# Editing a nanobody against an Exiguobacterium DUF2750 protein

The starting design was a 116-residue nanobody, placed with CDR3 and CDR1 against a DUF2750 domain-containing protein from Exiguobacterium (the target sequence may be a single domain of it).

Target: MFGLSAETDNGWAYAPSIIETTDVLLFFSTPEGALACKAEEWEDYHLIELPLDLFVAGWLPNMADDGLLCGLDWSSDLKGMEYDPETVLETIEEAN

Starting nanobody: EVKLVESGGGLVQPGGSLRLSCAASGSISYLKYMGWYRQTPGKQRDLVADISSGDITNYGDSVKGRFTISRDNTKNTVYLQMNSLKPEDTAVYYCYGSLWWGREYWGQGTQVTVSS

Predicted structure:
């Protein structure tokens, strides 16, 4: 999994949810997909490869605890489906 | 959620050393930063040191060269080695951890007192 992170601060590329009062954290299957979203407020963000085992074991559970949503492989105009972290976990487990 | 527990504080003479430990209730591998802040009464918390998931360290100016931060992912613990302690280092030391999206966790604090 790939995404964009602030170099020195805590920050991950996100968009406000259109369906809930929360944020959608953005993740990509390819580095090119993540970099295509690198603009304006994220111009200085860096590409990060997130190991799938850390994503499943740490990120998804903690995102669920924080009430955050997942955006997977969104287009460069920052549009896409919003998923619960639990749904993403189930999808990854079924694919593997 | 991550729970952080500090240990190793106490009373020490000027020029002495202490080692603080911060044990996390879960894996620290997915935290972006772990580290230490300190606070004296009536003042804001000041950064002492932090360490990133990529082992990049950052130190407050007043402790550079005297303090060393390290971590052990197998024990889910971060350490602060404090050498050449001065009376100015007297404070409550708080363990701190943060997720990549900015969620922060804080320990209860441990008192460090440097006096004759």
């Amino acid at each position: 999994m790939f995404g964009l992170s602030a170099e020195t601060d805590n920050g991950w590329a996100y968009a406000p949810s259109i369906i809930e009062t929360t944020d959608v954290l953005l993740f990509f299957s390819t580095p090119e997909g993540a970099l295509a979203c690198k603009a304006e407020e994220w111009e200085d963000y860096h590409l990060i490869e997130l190991p799938l085992d850390l994503f499943v074991a740490g990120w998804l559970p903690n995102m669920a605890d924080d009430g955050l949503l997942c955006g997977l492989d969104w287009s460069s105009d920052l549009k896409g489906m919003e998923y619960d972290p639990e749904t993403v976990l189930e999808t990854i487990e079924e694919a593997n | 959620e991550v729970k952080l527990v500090e240990s190793g504080g106490g009373l020490v003479q000027p020029g002495g050393s202490l080692r603080l430990s911060c044990a996390a209730s879960g894996s620290i591998s997915y935290l972006k930063y772990m580290g230490w802040y300190r606070q004296t009464p009536g003042k804001q918390r000041d950064l002492v040191a932090d360490i990133s998931s990529g082992d990049i360290t950052n130190y407050g100016d007043s402790v550079k060269g005297r303090f060393t931060i390290s971590r052990d992912n197998t024990k889910n613990t971060v350490y602060l080695q404090m050498n050449s302690l001065k009376p100015e280092d007297t404070a409550v030391y708080y363990c701190y951890g943060s997720l990549w999206w900015g969620r922060e966790y804080w320990g209860q604090g441990t008192q460090v007192t440097v006096s004759s």

Numbering runs sequentially along each chain and follows no antibody scheme. All structures and binding outcomes here came from computed predictions, and none was measured.

In CDR3, the binder's W100 and W101 lay against a largely hydrophobic target surface that included W12, L25, W59, M63 and L68. Beside them, L99 touched the target's N62 and R103 formed a salt bridge with its D66. The binder's K32, Y33, Y96 and S98 hydrogen-bonded to the target's stretch from S5 to N10, which is mostly loop. Its Y30 rested on the target's helical G58, and its E1 backbone bonded to the target's D65.

Each mutant was made from, and compared with, the baseline, meaning the best design up to that point.

## L99Y+G102T

The binder's L99 rested against the target's N62, while G102 only grazed the target's N10. The mutant was a poorer predicted binder and could not be placed reliably. Extra bulk at 99 or lost glycine flexibility at 102 could have disturbed CDR3.

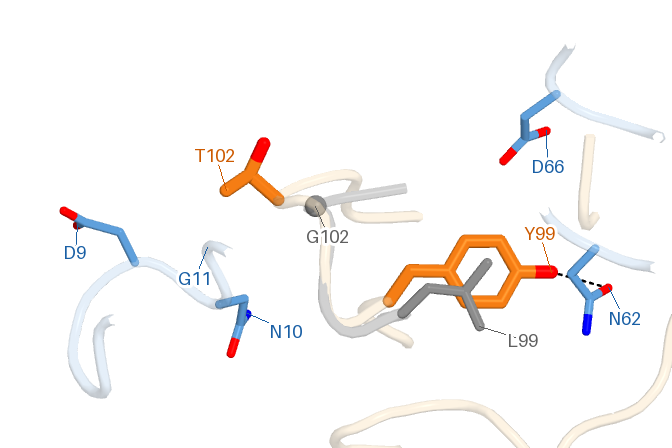
L99Y+G102T near target N10, N62 and D66, with old side chains gray, new ones orange and target residues blue. Each close-up shows one of several predicted models, with close polar atoms joined by dashes; the description keeps to bonds found in a majority of the models.

## Y30V

In CDR1, Y30 lay on the target's G58. Valine was predicted to be helpful, and this mutant became the baseline. V30 touched both G58 and W59, and the binder's S29 gained contact with the target's L54 and a backbone hydrogen bond to W59, although W100 lost the target's I48. The smaller side chain probably let CDR1 settle closer to the helix.

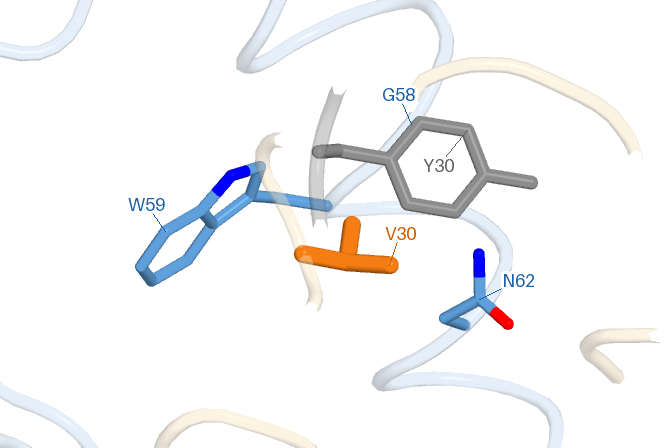
Y30V beside target G58, W59 and N62.

## K32Q+W101T

K32 hydrogen-bonded to the backbone of the target's A6. W101 lay against the target's L25, W59, N62, M63 and L68 and hydrogen-bonded to D66. Together the edits were expected to hurt badly, and no dependable pose emerged. Threonine could hardly cover the same surface as tryptophan, though the lost lysine may also have mattered.

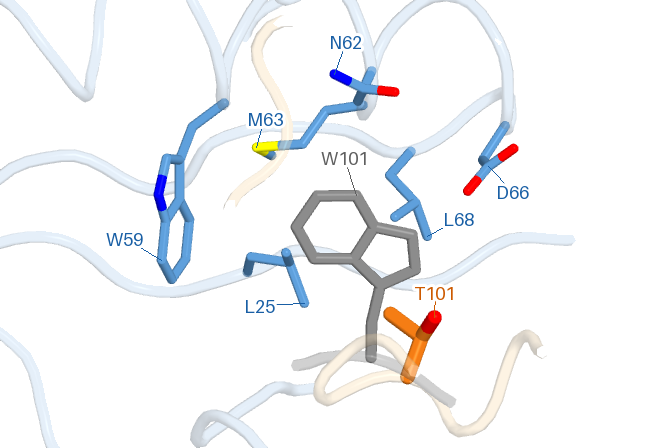
W101T laid onto the earlier design's pose, among target L25, W59, M63 and L68.

## S29L+W100F

S29 touched the target's L54 and hydrogen-bonded to W59. W100 contacted the target's S5, W12 and W59, with a backbone-to-backbone bond to W12. This mutant was a better predicted binder, so both edits were carried forward.

L29 kept the L54 contact without the hydrogen bonds. F100 stayed against W12 and W59, and its backbone paired with the target's G11. Leucine may have made a better hydrophobic partner for L54, or the smaller ring may have fitted more easily, but neither edit was tried alone.

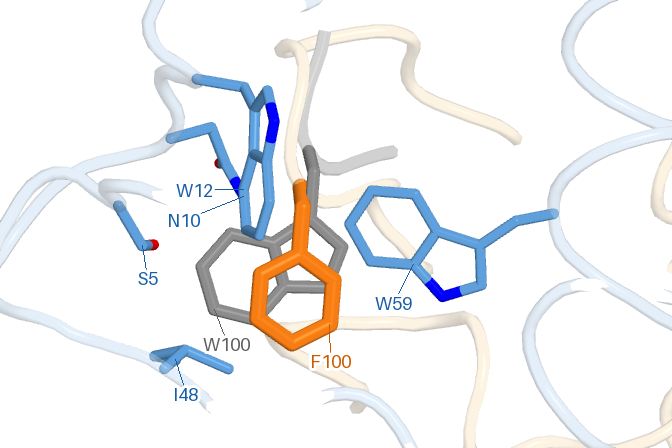
W100F near target S5, W12, I48 and W59.

## F100V

The new F100 sat against the target's W12 and W59, its backbone bonded to G11. Valine here was predicted to be very harmful and left the placement uncertain. Being hydrophobic was apparently not enough, since a short, branched side chain lacks a ring's reach and flat face.

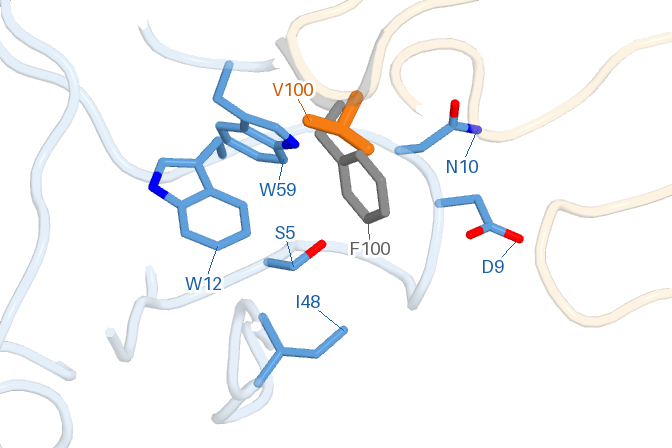
F100V with target W12, I48 and W59.

## S27V+Y33R

S27 lightly brushed the target's L54, and Y33 hydrogen-bonded to the backbone of the target's T8. The result was a far poorer predicted binder with no trustworthy pose. Losing the tyrosine's fit against the loop was a plausible cause, although the valine could have contributed.

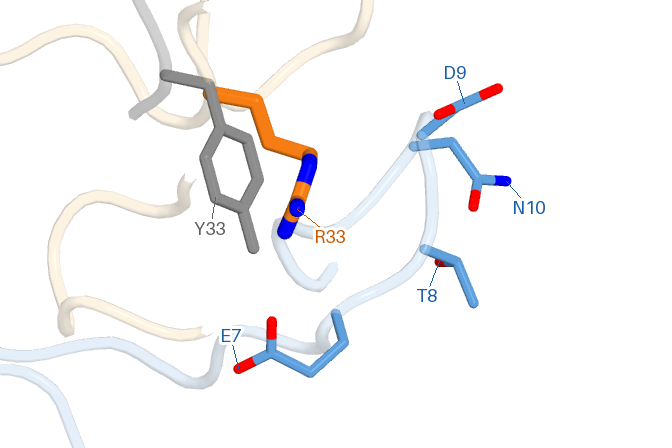
Y33R beside the target loop from E7 to N10.

## G54D+I56S

The binder's G54 and I56, both in CDR2, had no consistent contact with the target. The pair was expected to help and joined the baseline. Neither D54 nor S56 formed a lasting contact either, so the interface did not explain the gain.

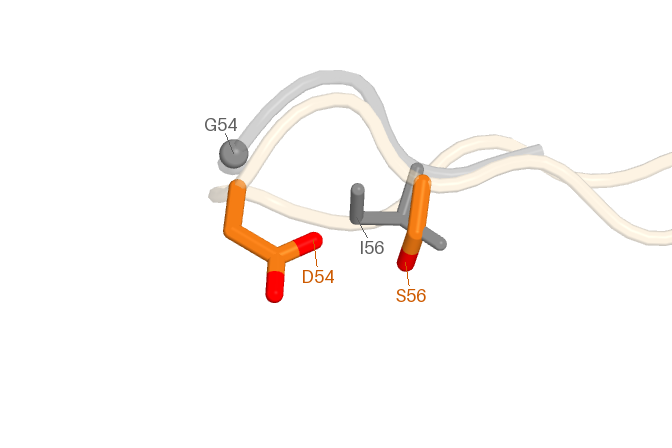
G54D+I56S, with no target residue close enough to be drawn.

## L99Y

In this baseline, L99 touched the target's N62 and bonded through its backbone to N10. Tyrosine alone was predicted to be strongly harmful. Y99 still touched N62 and added a hydrogen bond to it, but the N10 bond disappeared, as did one from the binder's E1 backbone to N62. The ring may have fitted this spot less well than leucine, and the new bond did not compensate.

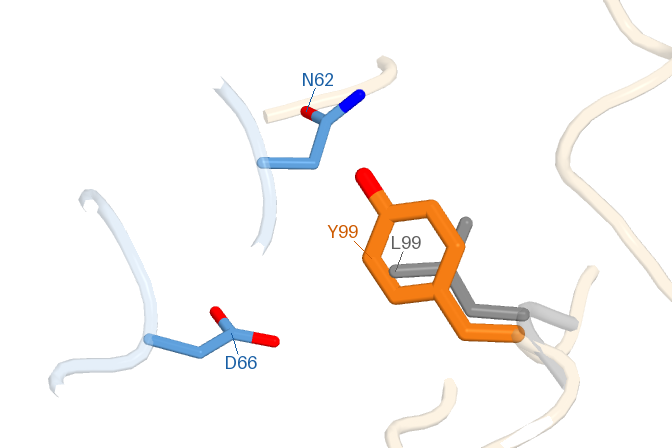
L99Y next to target N62 and D66.

## L99R+G102T

L99 linked the target's N10 and N62, and G102 sat at the fringe of N10. These edits were expected to hurt severely, and the complex could not be modelled with confidence. Given the L99Y result, losing leucine was a reasonable suspect, but threonine could also have strained the loop.

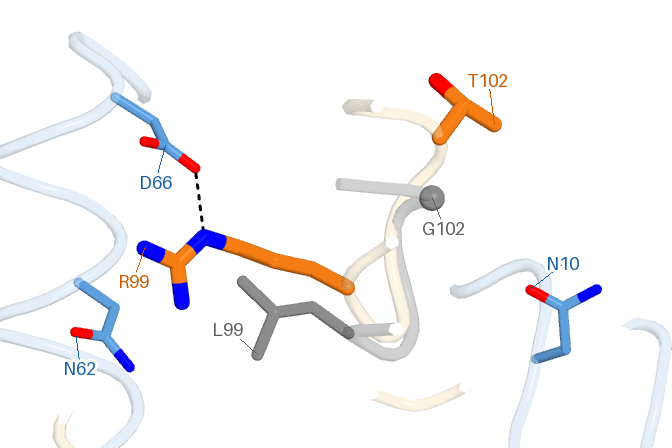
L99R+G102T near target N10, N62 and D66.

## S98N

S98 hydrogen-bonded to the target's N10. Asparagine made this a poorer predicted binder. N98 merely skimmed the target's D9, and the binder's Y33 contact and L99 backbone bond with N10 were lost too. Serine's small hydroxyl group seemed to hold N10 where its neighbors could also reach it.

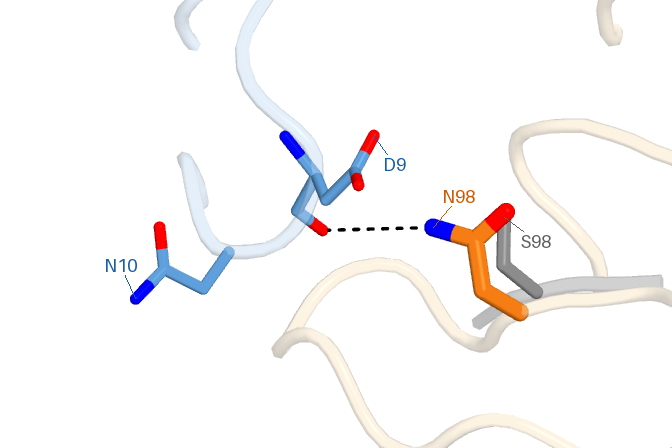
S98N beside target D9 and N10.

## R103Y

R103 lay against the target's D66 and formed a salt bridge with it. The edit was predicted to be highly harmful, with no reliable binding arrangement. Neutral tyrosine cannot pair charges with aspartate, which suggested that the salt bridge was an important anchor.

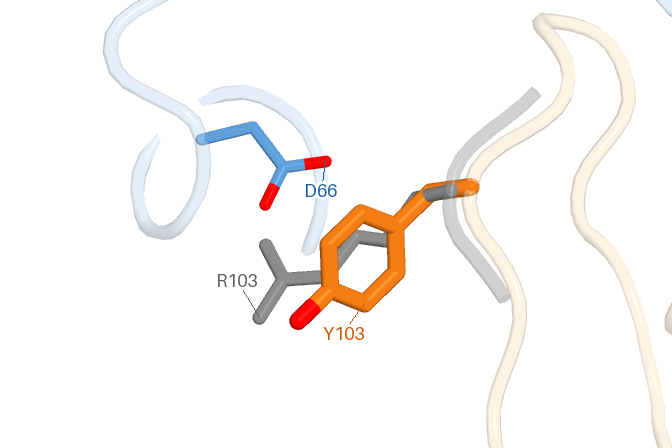
R103Y laid onto the earlier design's pose, next to target D66.

## F100G

F100 contacted the target's W12 and W59 through its ring and G11 through its backbone. With glycine, the mutant was a much poorer predicted binder and its position was unresolved. As with valine, the missing ring was the likely problem, perhaps compounded by a floppier loop.

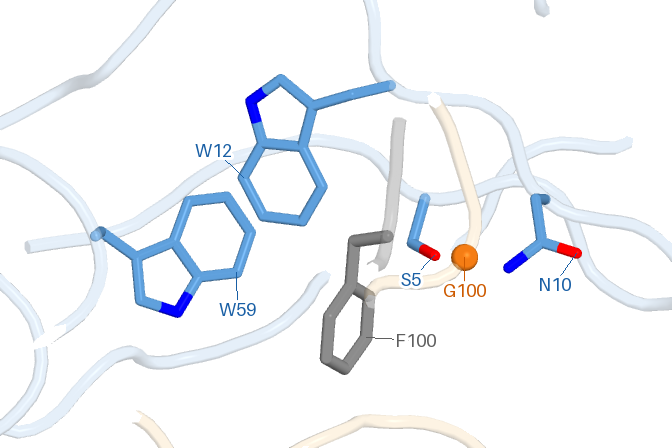
F100G laid onto the earlier design's pose, near target W12 and W59.

## S98E+F100S

S98 bonded to the target's N10, while F100 leaned on the target's W12 and W59. Changing both was expected to hurt greatly, and no convincing pose was found. Each position had already proved sensitive alone, so either edit could have been responsible.

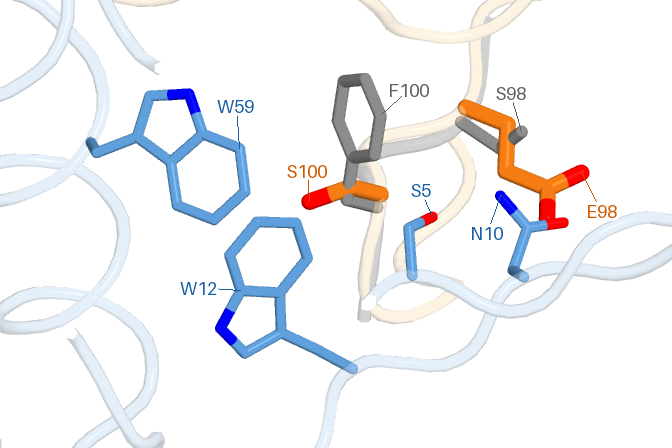
S98E+F100S laid onto the earlier design's pose, with target N10, W12 and W59.

## L99Y+F100W

L99 met the target's N10 and N62, and F100 met its G11, W12 and W59. This combination was predicted to be very harmful. Y99 kept the backbone bond to N10 and hydrogen-bonded to N62, while W100 additionally reached the target's S5 and I48 and paired with the W12 backbone.

Those contacts did not explain the loss. L99Y had been very harmful in the prediction by itself, so the result said little against tryptophan, beyond showing that it did not rescue the tyrosine.

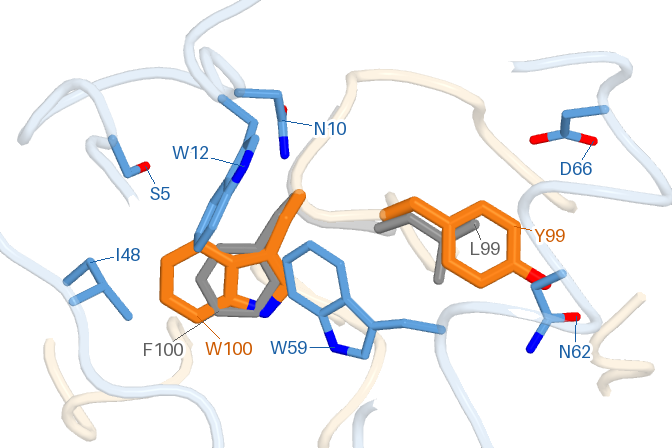
L99Y+F100W among target S5, W12, I48, W59 and N62.

## L99T+W101N

L99 touched the target's N62 and bonded to N10, and W101 covered the patch around the target's L25, W59, M63 and L68. The mutant was a far poorer predicted binder, without a credible placement. Small, polar asparagine probably suited that greasy patch badly, though its effect could not be separated from the threonine's.

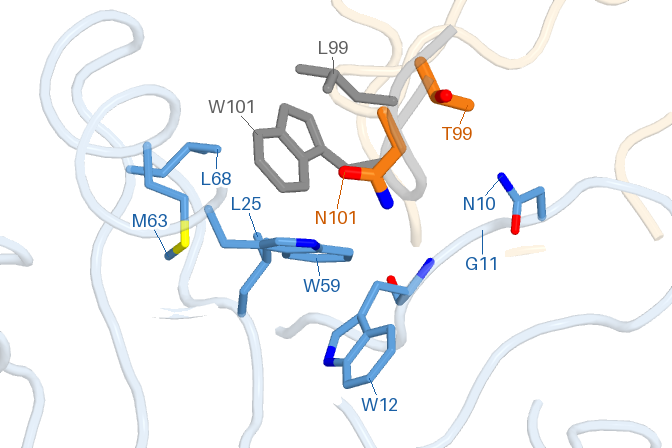
L99T+W101N near target N10, L25, W59, M63 and L68.

## K32R+S98A

K32 hydrogen-bonded to the target's S5 and to the backbone of A6 and D9, while S98 bonded to N10. The pair was expected to hurt.

R32 shifted to the backbone of E7 and D9 and lay against D9, and A98 hardly reached N10. The binder's F100 gained a backbone bond with the target's W12, but Y33 lost its bond to T8 and L99 its bond to N10. As with S98N, losing serine may have loosened the hold on this loop, though arginine could have shared the blame.

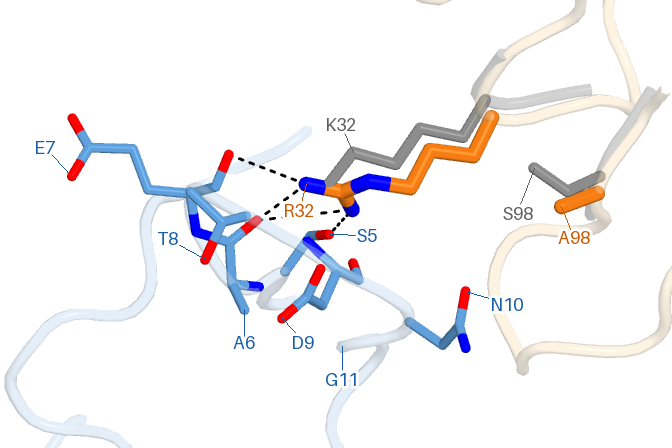
K32R+S98A along the target stretch from S5 to G11.

## F100V+G102E

F100 rested on the target's W12 and W59, and G102 made only marginal contact with N10. These edits were predicted to be severely harmful and gave no secure pose. F100V alone had behaved the same way, leaving the glutamate's effect unknown.

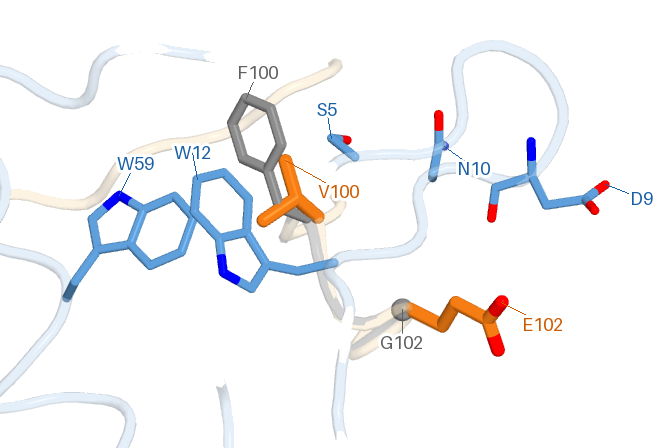
F100V+G102E near target N10, W12 and W59.

## S27D+L99T

S27 just reached the target's L54, and L99 contacted its N62 and N10. The outcome was a much poorer predicted binder. D27 touched and hydrogen-bonded to N62, whereas T99 lost N62 and only brushed N10.

The binder's F100 gained a backbone bond with the target's W12, but E1 came close to the target's like-charged D65. That repulsion, the lost leucine contacts or both may have outweighed the new bonds.

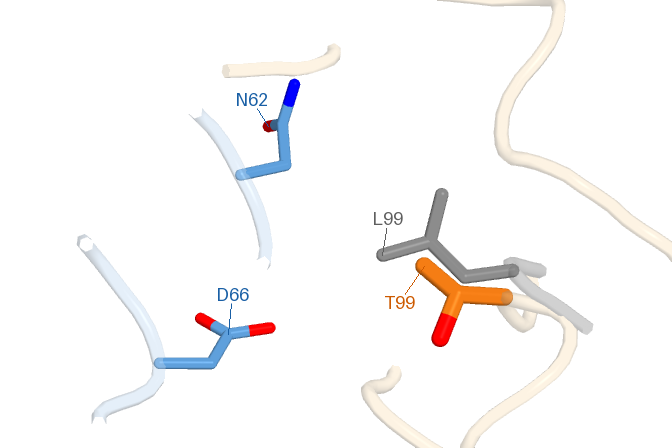
L99T with target N62 and D66.

## The final design and what the target wants

The best design overall carried S29L+Y30V+G54D+I56S+W100F. It was a far better predicted binder than the start, although confidence in its modelled interface was only moderate.

Final nanobody: EVKLVESGGGLVQPGGSLRLSCAASGSILVLKYMGWYRQTPGKQRDLVADISSDDSTNYGDSVKGRFTISRDNTKNTVYLQMNSLKPEDTAVYYCYGSLFWGREYWGQGTQVTVSS

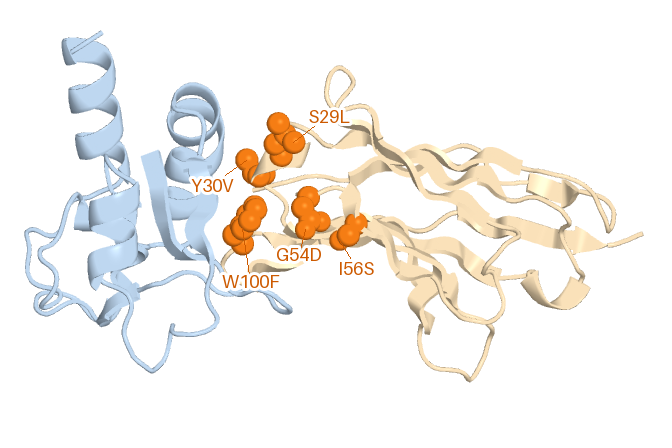
The whole final complex, with the target pale blue, the binder pale orange and side chains that differ from the start as orange spheres.

The predictions favored an interface carried by CDR3. Single edits supported small, hydrogen-bonding S98 for the target's N10, aliphatic L99 beside N62, an aromatic ring at 100 against W12 and W59, and positively charged R103 opposite D66. W101 covered the hydrophobic patch and looked worth keeping, although it was only replaced alongside other edits.

In CDR1, the predictions preferred compact V30 to tyrosine against the target's helix. L29 beside the target's L54 arrived together with F100, so its own contribution stayed uncertain. The binder's K32 and Y33 supplied hydrogen bonds to the target's loop backbone, and the paired edits that replaced them fared worse. Its D54 and S56 were favored together for no visible interface reason.

The changes to avoid, according to these predictions, were removing the ring at 100, losing the charge at 103, and replacing S98 or L99, even when the replacement offered an extra hydrogen bond.